A phenylalanine set among acidic side chains marks the binding site on this target, an Hpt domain-containing protein from an Eisenbacteria bacterium.

Target sequence, possibly a single domain of the protein: MDQSNTLIDHSHLEDVSGGDREFEAELMQEFVGSTPRLISDLAQAIVVGDVKRVEISSHTIKGSCRSLGAVLMADPCFQIEKAAREGSLENAPELLQQVQQQFDALCHYIERTWNVKAA

Starting binder, a 125-residue nanobody: QVQLQESGGGLVQPGGSLRLSCAASGLGDRKYNLGWFRQAPGKEREFVAMISRTGRSTDYADSVKGRFTISRDNGKNTVYLQMDSLKPEDTAVYYCAAARVIFAGGPISYEVSSWGQGTQVTVSS

Modelled complex:
Amino acid sequence: MDQSNTLIDHSHLEDVSGGDREFEAELMQEFVGSTPRLISDLAQAIVVGDVKRVEISSHTIKGSCRSLGAVLMADPCFQIEKAAREGSLENAPELLQQVQQQFDALCHYIERTWNVKAA
Amino acid sequence: QVQLQESGGGLVQPGGSLRLSCAASGLGDRKYNLGWFRQAPGKEREFVAMISRTGRSTDYADSVKGRFTISRDNGKNTVYLQMDSLKPEDTAVYYCAAARVIFAGGPISYEVSSWGQGTQVTVSS
């Protein structure tokens, strides 16, 4: 499976969009525009050690990723959320780094594939 | 200015059908996701259905799936809600809405920029 199909599960995306390319572009534009603030909020919660804010913020990002089929980005968000629910932020900084790396890769892929630019 | 005018509401018996229409004006060159929300007395306004700007993607609340069908005619800038197998719990004021997609709390949802005035649907014996 090539890396483009792994970044976004296109079968899932088609289930959500009905194959409507213009609607997909709208979804992608909203995702790339809104997600940086959510990642920044998560990063801040990790720095200050606010376990509950970490759980909520990572849950929100995970949900957005899963709605688009962005499974590679969703996974580290889920790991942060699960650990925070158990009271631990021990691995959160490293997992956040994975979230940021996956978001950057995903934005590059989205821009190329749907002609959407990050705001 | 986007303006939305609903029509087609009324009184119907359980099991009956109604077709709502919403005429949109003031769109200019822009296409909008159009849809329907409803508000029963004493309750919060809730999502019913949305149709994408092209008309090819639709979304429904679980409570109406299989019974309601949203469609649009972009040539007339009109959106329709066909409501079949109506139940008393469908009684509400139905509002047409113009919206954009957002990710609120994770799942796809809609930020409404313009509302219609509403049309009453009453399902009663």

All structures and effects on binding here were computed, so they are plausible guesses rather than measurements. Numbering runs sequentially along each chain, not by an antibody scheme, and every substitution was in the binder.

At the start, the binder's CDR2 lay against that phenylalanine, target F23, and its neighbours D20 and E22. CDR1 reached target E26, while CDR3 covered a helical surface that included target L27, F31, S64 and L68.

## Variant 1: N33->K

With N33->K in CDR1, the complex was predicted to form far less readily. The asparagine had hydrogen-bonded to target E26, and with lysine the binder could not be placed reliably. A positive charge might seem to suit a glutamate, but the longer side chain probably did not fit.

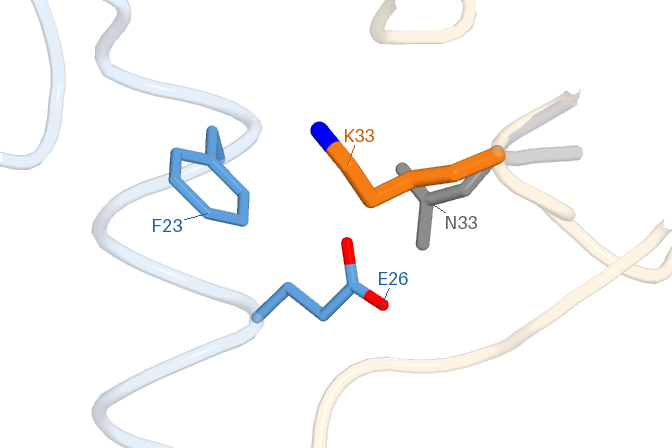
N33->K beside target F23 and E26, with the old side chain in gray, the new one in orange and target residues in blue. Here and below, any dashes link polar atoms that lie close in one sampled model; the text goes by what most predictions agree on, which may be fewer bonds.

## Variant 2: F103->L

Carrying F103->L in CDR3, the binder formed a modelled interaction that roughly matched that of the running best, still the starting design. Leucine kept the packing against target E30, F31, S64 and L68 but lost L27, and nearby loop contacts shifted. A smaller hydrophobic residue apparently sufficed, but the phenylalanine was retained.

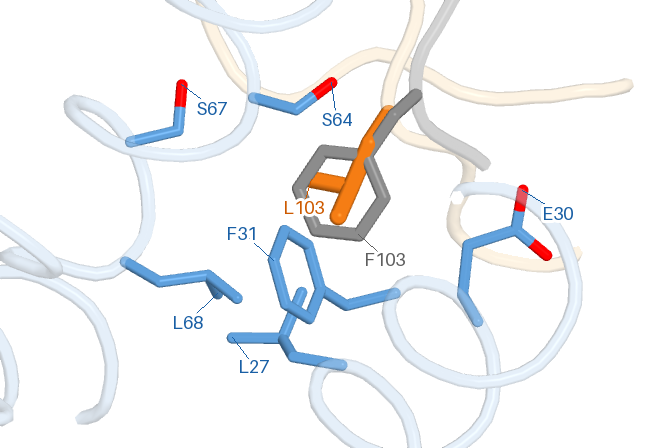
F103->L among target L27, E30, F31, S64, S67 and L68.

## Variant 3: R56->K + S57->R + I102->V

From what the model said, R56->K + S57->R + I102->V likely enhanced binding, and this became the running best. In CDR2, binder S57 had rested on target F23; arginine also reached S17 and hydrogen-bonded to the backbone of V16. Binder K56 and V102 (CDR3) kept their predecessors' contacts with target D20 and E30, respectively. The arginine's reach is a plausible explanation, though this variant did not isolate it.

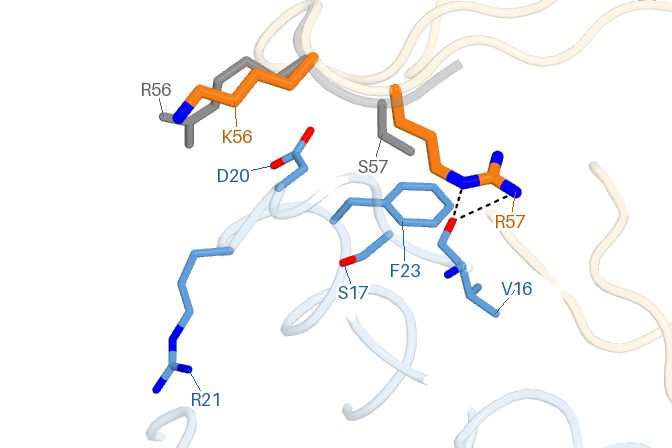
S57->R and R56->K near target V16, S17, D20 and F23.

## Variant 4: S52->G + R57->N + S113->K

Per the model, binding after S52->G + R57->N + S113->K moved sharply downward from the running best. No dependable arrangement of the complex emerged. In CDR2, S52 had hydrogen-bonded to target D20 and R57 to target V16, whereas S113 in CDR3 had no regular partner. Disturbing both CDR2 positions together may have been the cause.

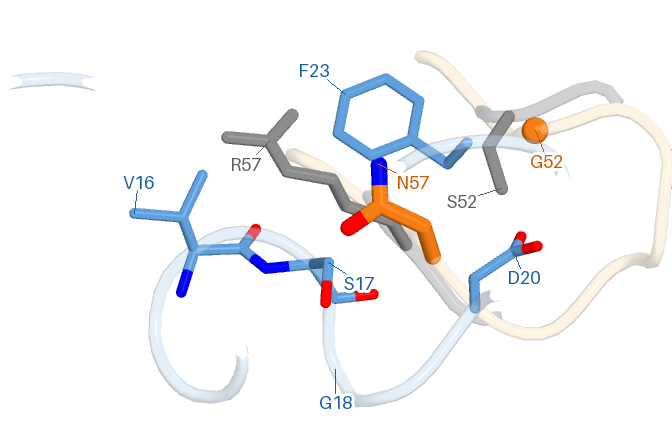
R57->N and S52->G near target V16, S17, D20 and F23.

## Variant 5: T54->I + R100->L + G106->L

When the binder underwent T54->I + R100->L + G106->L, its complex was expected to form much less readily. In CDR2, isoleucine could not keep threonine's hydrogen bond to target D20. In CDR3, position 100 lost a salt bridge to target E30, and position 106 a backbone hydrogen bond to target S67. Each hydrophobic replacement thus cost a polar contact, and none could be blamed alone.

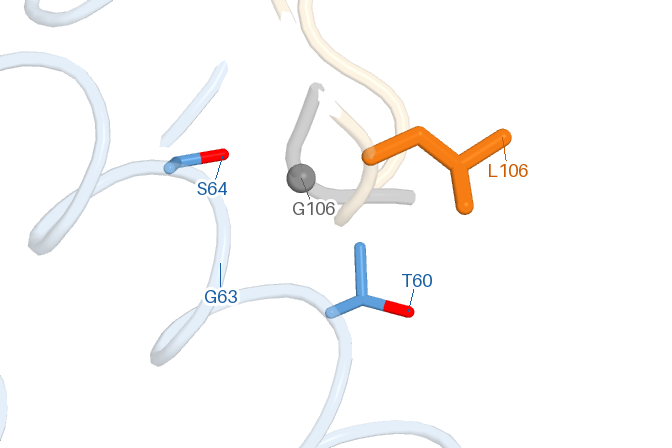
G106->L beside target T60, G63 and S64.

## Variant 6: T54->S + V102->A + G105->N

With T54->S + V102->A + G105->N, the computed interaction was weaker than that of the running best. Binder S54 preserved the hydrogen bond to target D20 but lost threonine's packing against D20 and E22. Binder A102 only grazed target E30, and position 105 stayed peripheral. The lost packing may have outweighed a salt bridge gained between binder R53 and target E26.

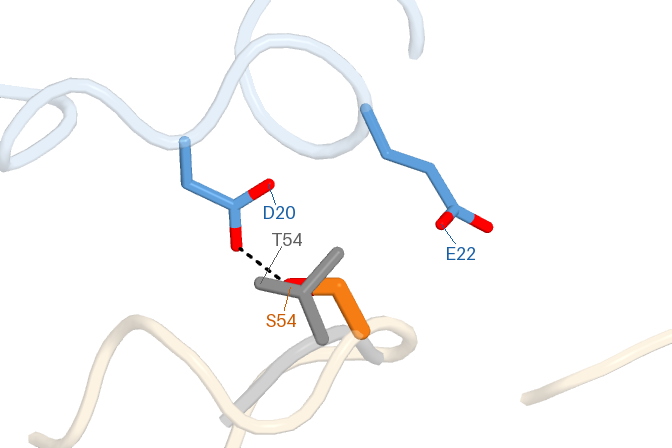
T54->S next to target D20 and E22.

## Variant 7: G105->Q

The model suggested that G105->Q in CDR3 likely had little effect on binding, and it was not adopted. Glycine had brushed target H59 and T60, and glutamine merely brushed T60. This position at the rim seemed to have room for a side chain without making use of it.

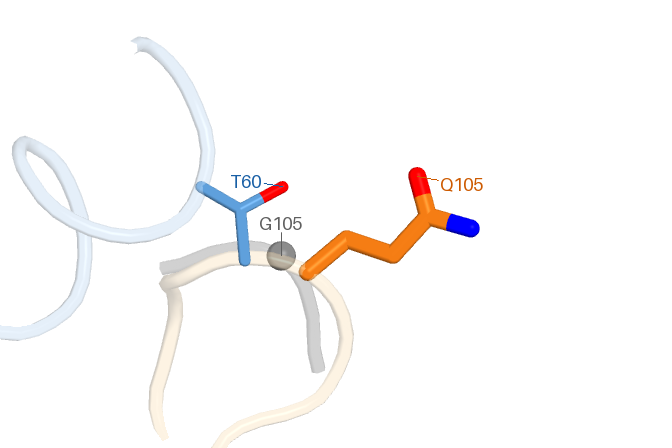
G105->Q near target T60.

## Variant 8: V101->Y

After V101->Y in CDR3, predicted binding fell far below that of the running best. Like valine, tyrosine lay against target F23, E26 and L27 and made a backbone hydrogen bond to E26. In CDR2, however, T54 lost its packing against target D20 and R57 against target S17, although R53 gained a salt bridge to target E26. The bulky ring may have nudged CDR2 aside, but the contacts hardly explained so large a drop.

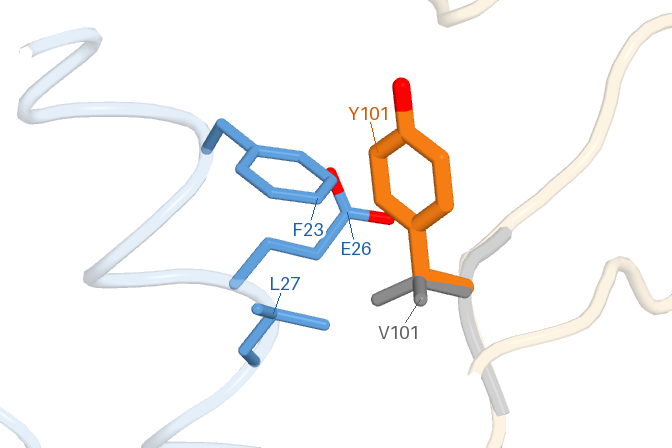
V101->Y against target F23, E26 and L27.

## Variant 9: A104->I

With A104->I in CDR3, the complex was predicted to form less readily. Alanine had made no lasting contact, whereas isoleucine packed against target E30 and S34. Binder G105 and I108 gained contacts too, while binder V102 lost its hold on target E30. The added contacts did not make a better design, and the reason was unclear.

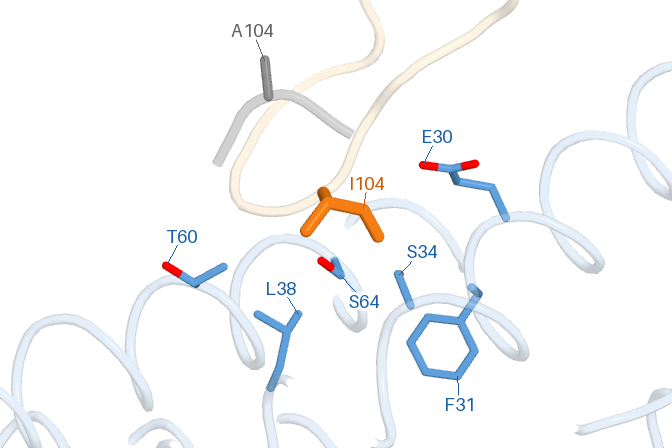
A104->I near target E30, F31 and S34, with the old binder laid onto the new pose.

## Variant 10: S52->Y + A99->H + G106->T

Carrying S52->Y + A99->H + G106->T, the binder had a far weaker predicted interaction than the running best. Its position on the target became uncertain. Binder S52 and G106 had hydrogen-bonded to target D20 and S67, respectively, and binder A99 had skimmed target E26. All three small residues grew, so crowding at one or more was a reasonable suspicion.

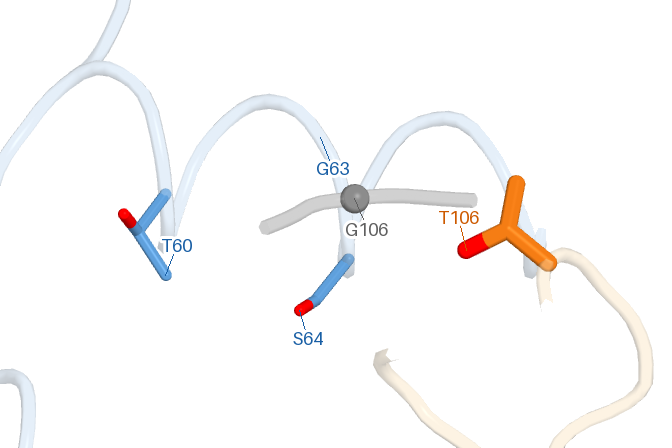
G106->T near target T60, G63 and S64, with the variant laid onto the earlier design's pose.

## Variant 11: P107->K

According to the model, P107->K in CDR3 likely strengthened binding, and it joined the running best. Neither residue did more than graze target S67. Next door, however, binder G106 regained a backbone-to-backbone hydrogen bond with target S64 that the starting design had made, while binder F103 left target S67. Removing proline may have let the loop settle, or lysine may have suited the acidic target.

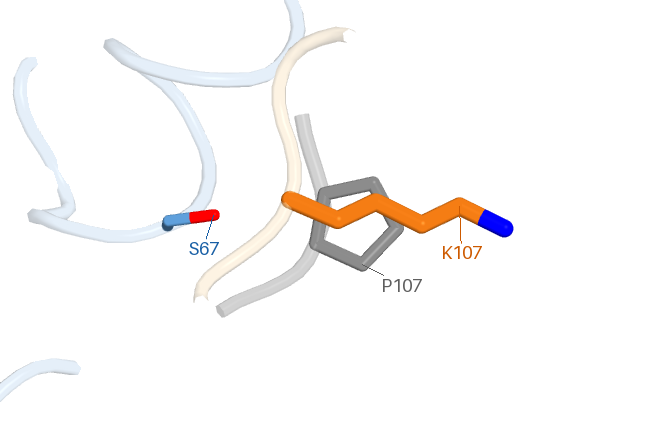
P107->K beside target S67.

## Variant 12: G105->Q + E111->L + S113->K

Modelled binding moved upward after G105->Q + E111->L + S113->K, and all three CDR3 substitutions were carried forward. The contacts offered no explanation: position 105 still only brushed target T60, and the other two had no consistent partner before or after. Since G105->Q alone had been neutral earlier, the more positive net charge may have helped.

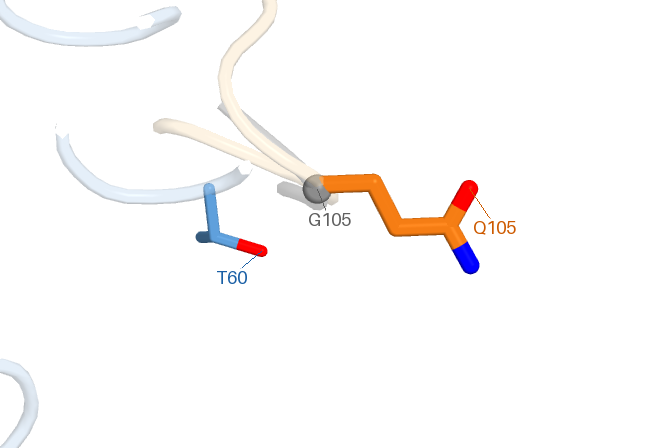
G105->Q alongside target T60.

## Variant 13: R57->N

Once the binder underwent R57->N in CDR2, the complex was expected to form less readily. Asparagine kept the packing against target S17 and F23 and the hydrogen bond to the V16 backbone, and added one to S17. Elsewhere, binder K31 stopped packing against target E22. With the local contacts preserved, arginine's charge or length was probably what mattered.

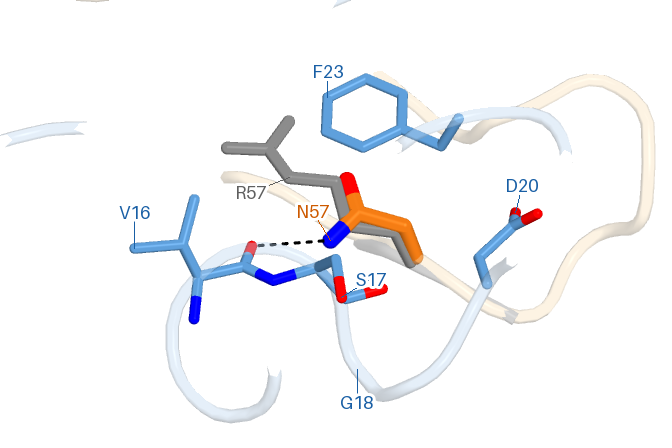
R57->N among target V16, S17, G18, D20 and F23.

## Variant 14: G106->K

Bearing G106->K in CDR3, the binder formed a much weaker computed interaction than the running best. Lysine reached target H59, but the backbone hydrogen bond with S64 disappeared, and binder I108 came away from target S67. Glycine, having no side chain, presumably let the loop lie close to the helix, which would also fit the variants containing leucine or threonine here.

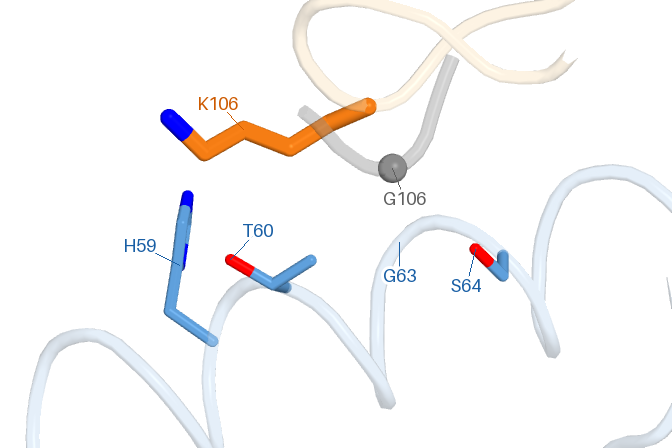
G106->K near target H59, T60, G63 and S64.

## Variant 15: T54->N + R57->I + V101->K

Going by the model, T54->N + R57->I + V101->K likely diminished binding greatly. It found no trustworthy placement for the binder. Binder T54 and R57 had supplied hydrogen bonds to target D20 and V16, and binder V101 had nestled against target F23 and L27. A charge in that hydrophobic spot could be costly, but the CDR2 substitutions may have contributed as much.

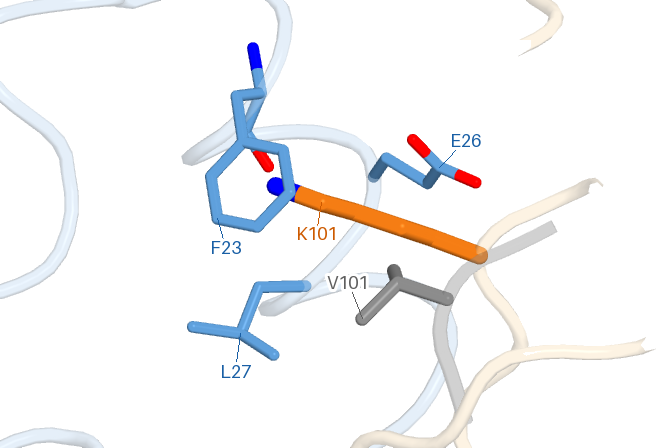
V101->K near target F23, E26 and L27, with the variant laid onto the earlier design's pose.

## Variant 16: R57->I

Relative to the running best, predicted binding after R57->I moved steeply downward. Isoleucine packed against target S17, D20 and F23 but could not donate arginine's hydrogen bond to the V16 backbone. Binder K31 also lost its salt bridge to target E22, and binder V101 its contact with target F23. Asparagine had kept that hydrogen bond and cost less, suggesting that both the bond and the charge counted.

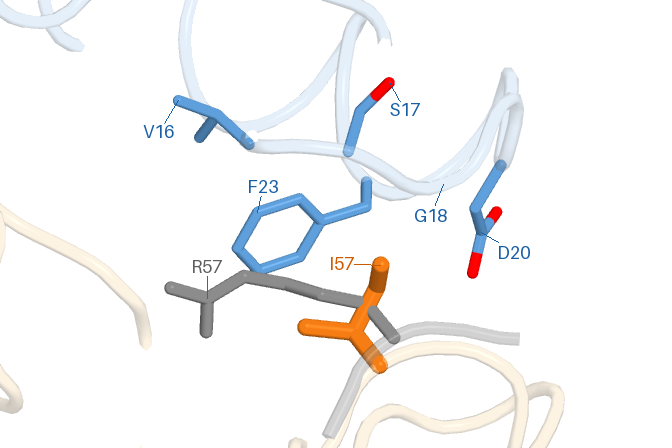
R57->I among target V16, S17, G18, D20 and F23.

## The overall best design

Variant 12 was the best design, predicted to be far better than the start. It carried R56->K + S57->R + I102->V + G105->Q + P107->K + E111->L + S113->K.

Final sequence: QVQLQESGGGLVQPGGSLRLSCAASGLGDRKYNLGWFRQAPGKEREFVAMISRTGKRTDYADSVKGRFTISRDNGKNTVYLQMDSLKPEDTAVYYCAAARVVFAQGKISYLVKSWGQGTQVTVSS

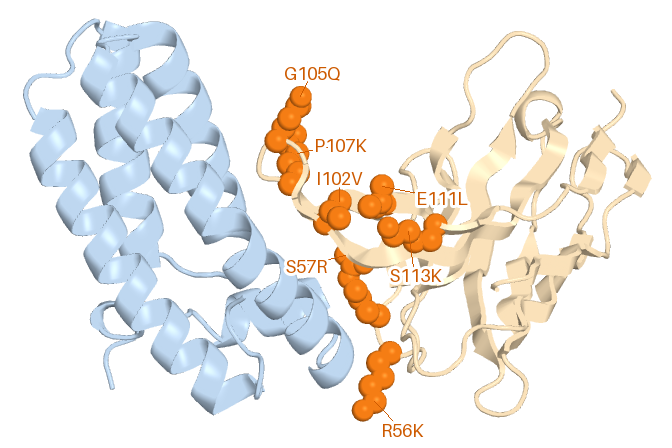
The whole final complex, with the target in pale blue, the binder in pale orange and side chains that differ from the start as orange spheres.

## What the target wants

Along the target's acidic stretch, the predictions favored compact hydrogen-bonding residues close in: binder N33 at target E26, and binder S52 and T54 at target D20. Long basic side chains surrounded them, with binder K31 and R53 pairing with target E22, and binder R57 lying on target F23 and reaching the V16 backbone.

On the hydrophobic surface, they favored a compact valine at binder position 101 and phenylalanine or leucine at 103, supported by V102 and I108. Glycine at 106 brought the loop backbone against target S64, lysine was preferred to proline at 107, and position 105 tolerated glutamine.

The predictions argued against lysine at binder positions 33 and 106, bulk at 101 and 104, and trading hydrogen-bonding CDR2 residues for hydrophobic ones. Added positive charge accompanied every predicted gain, but it seemed useful only where there was room for the side chain.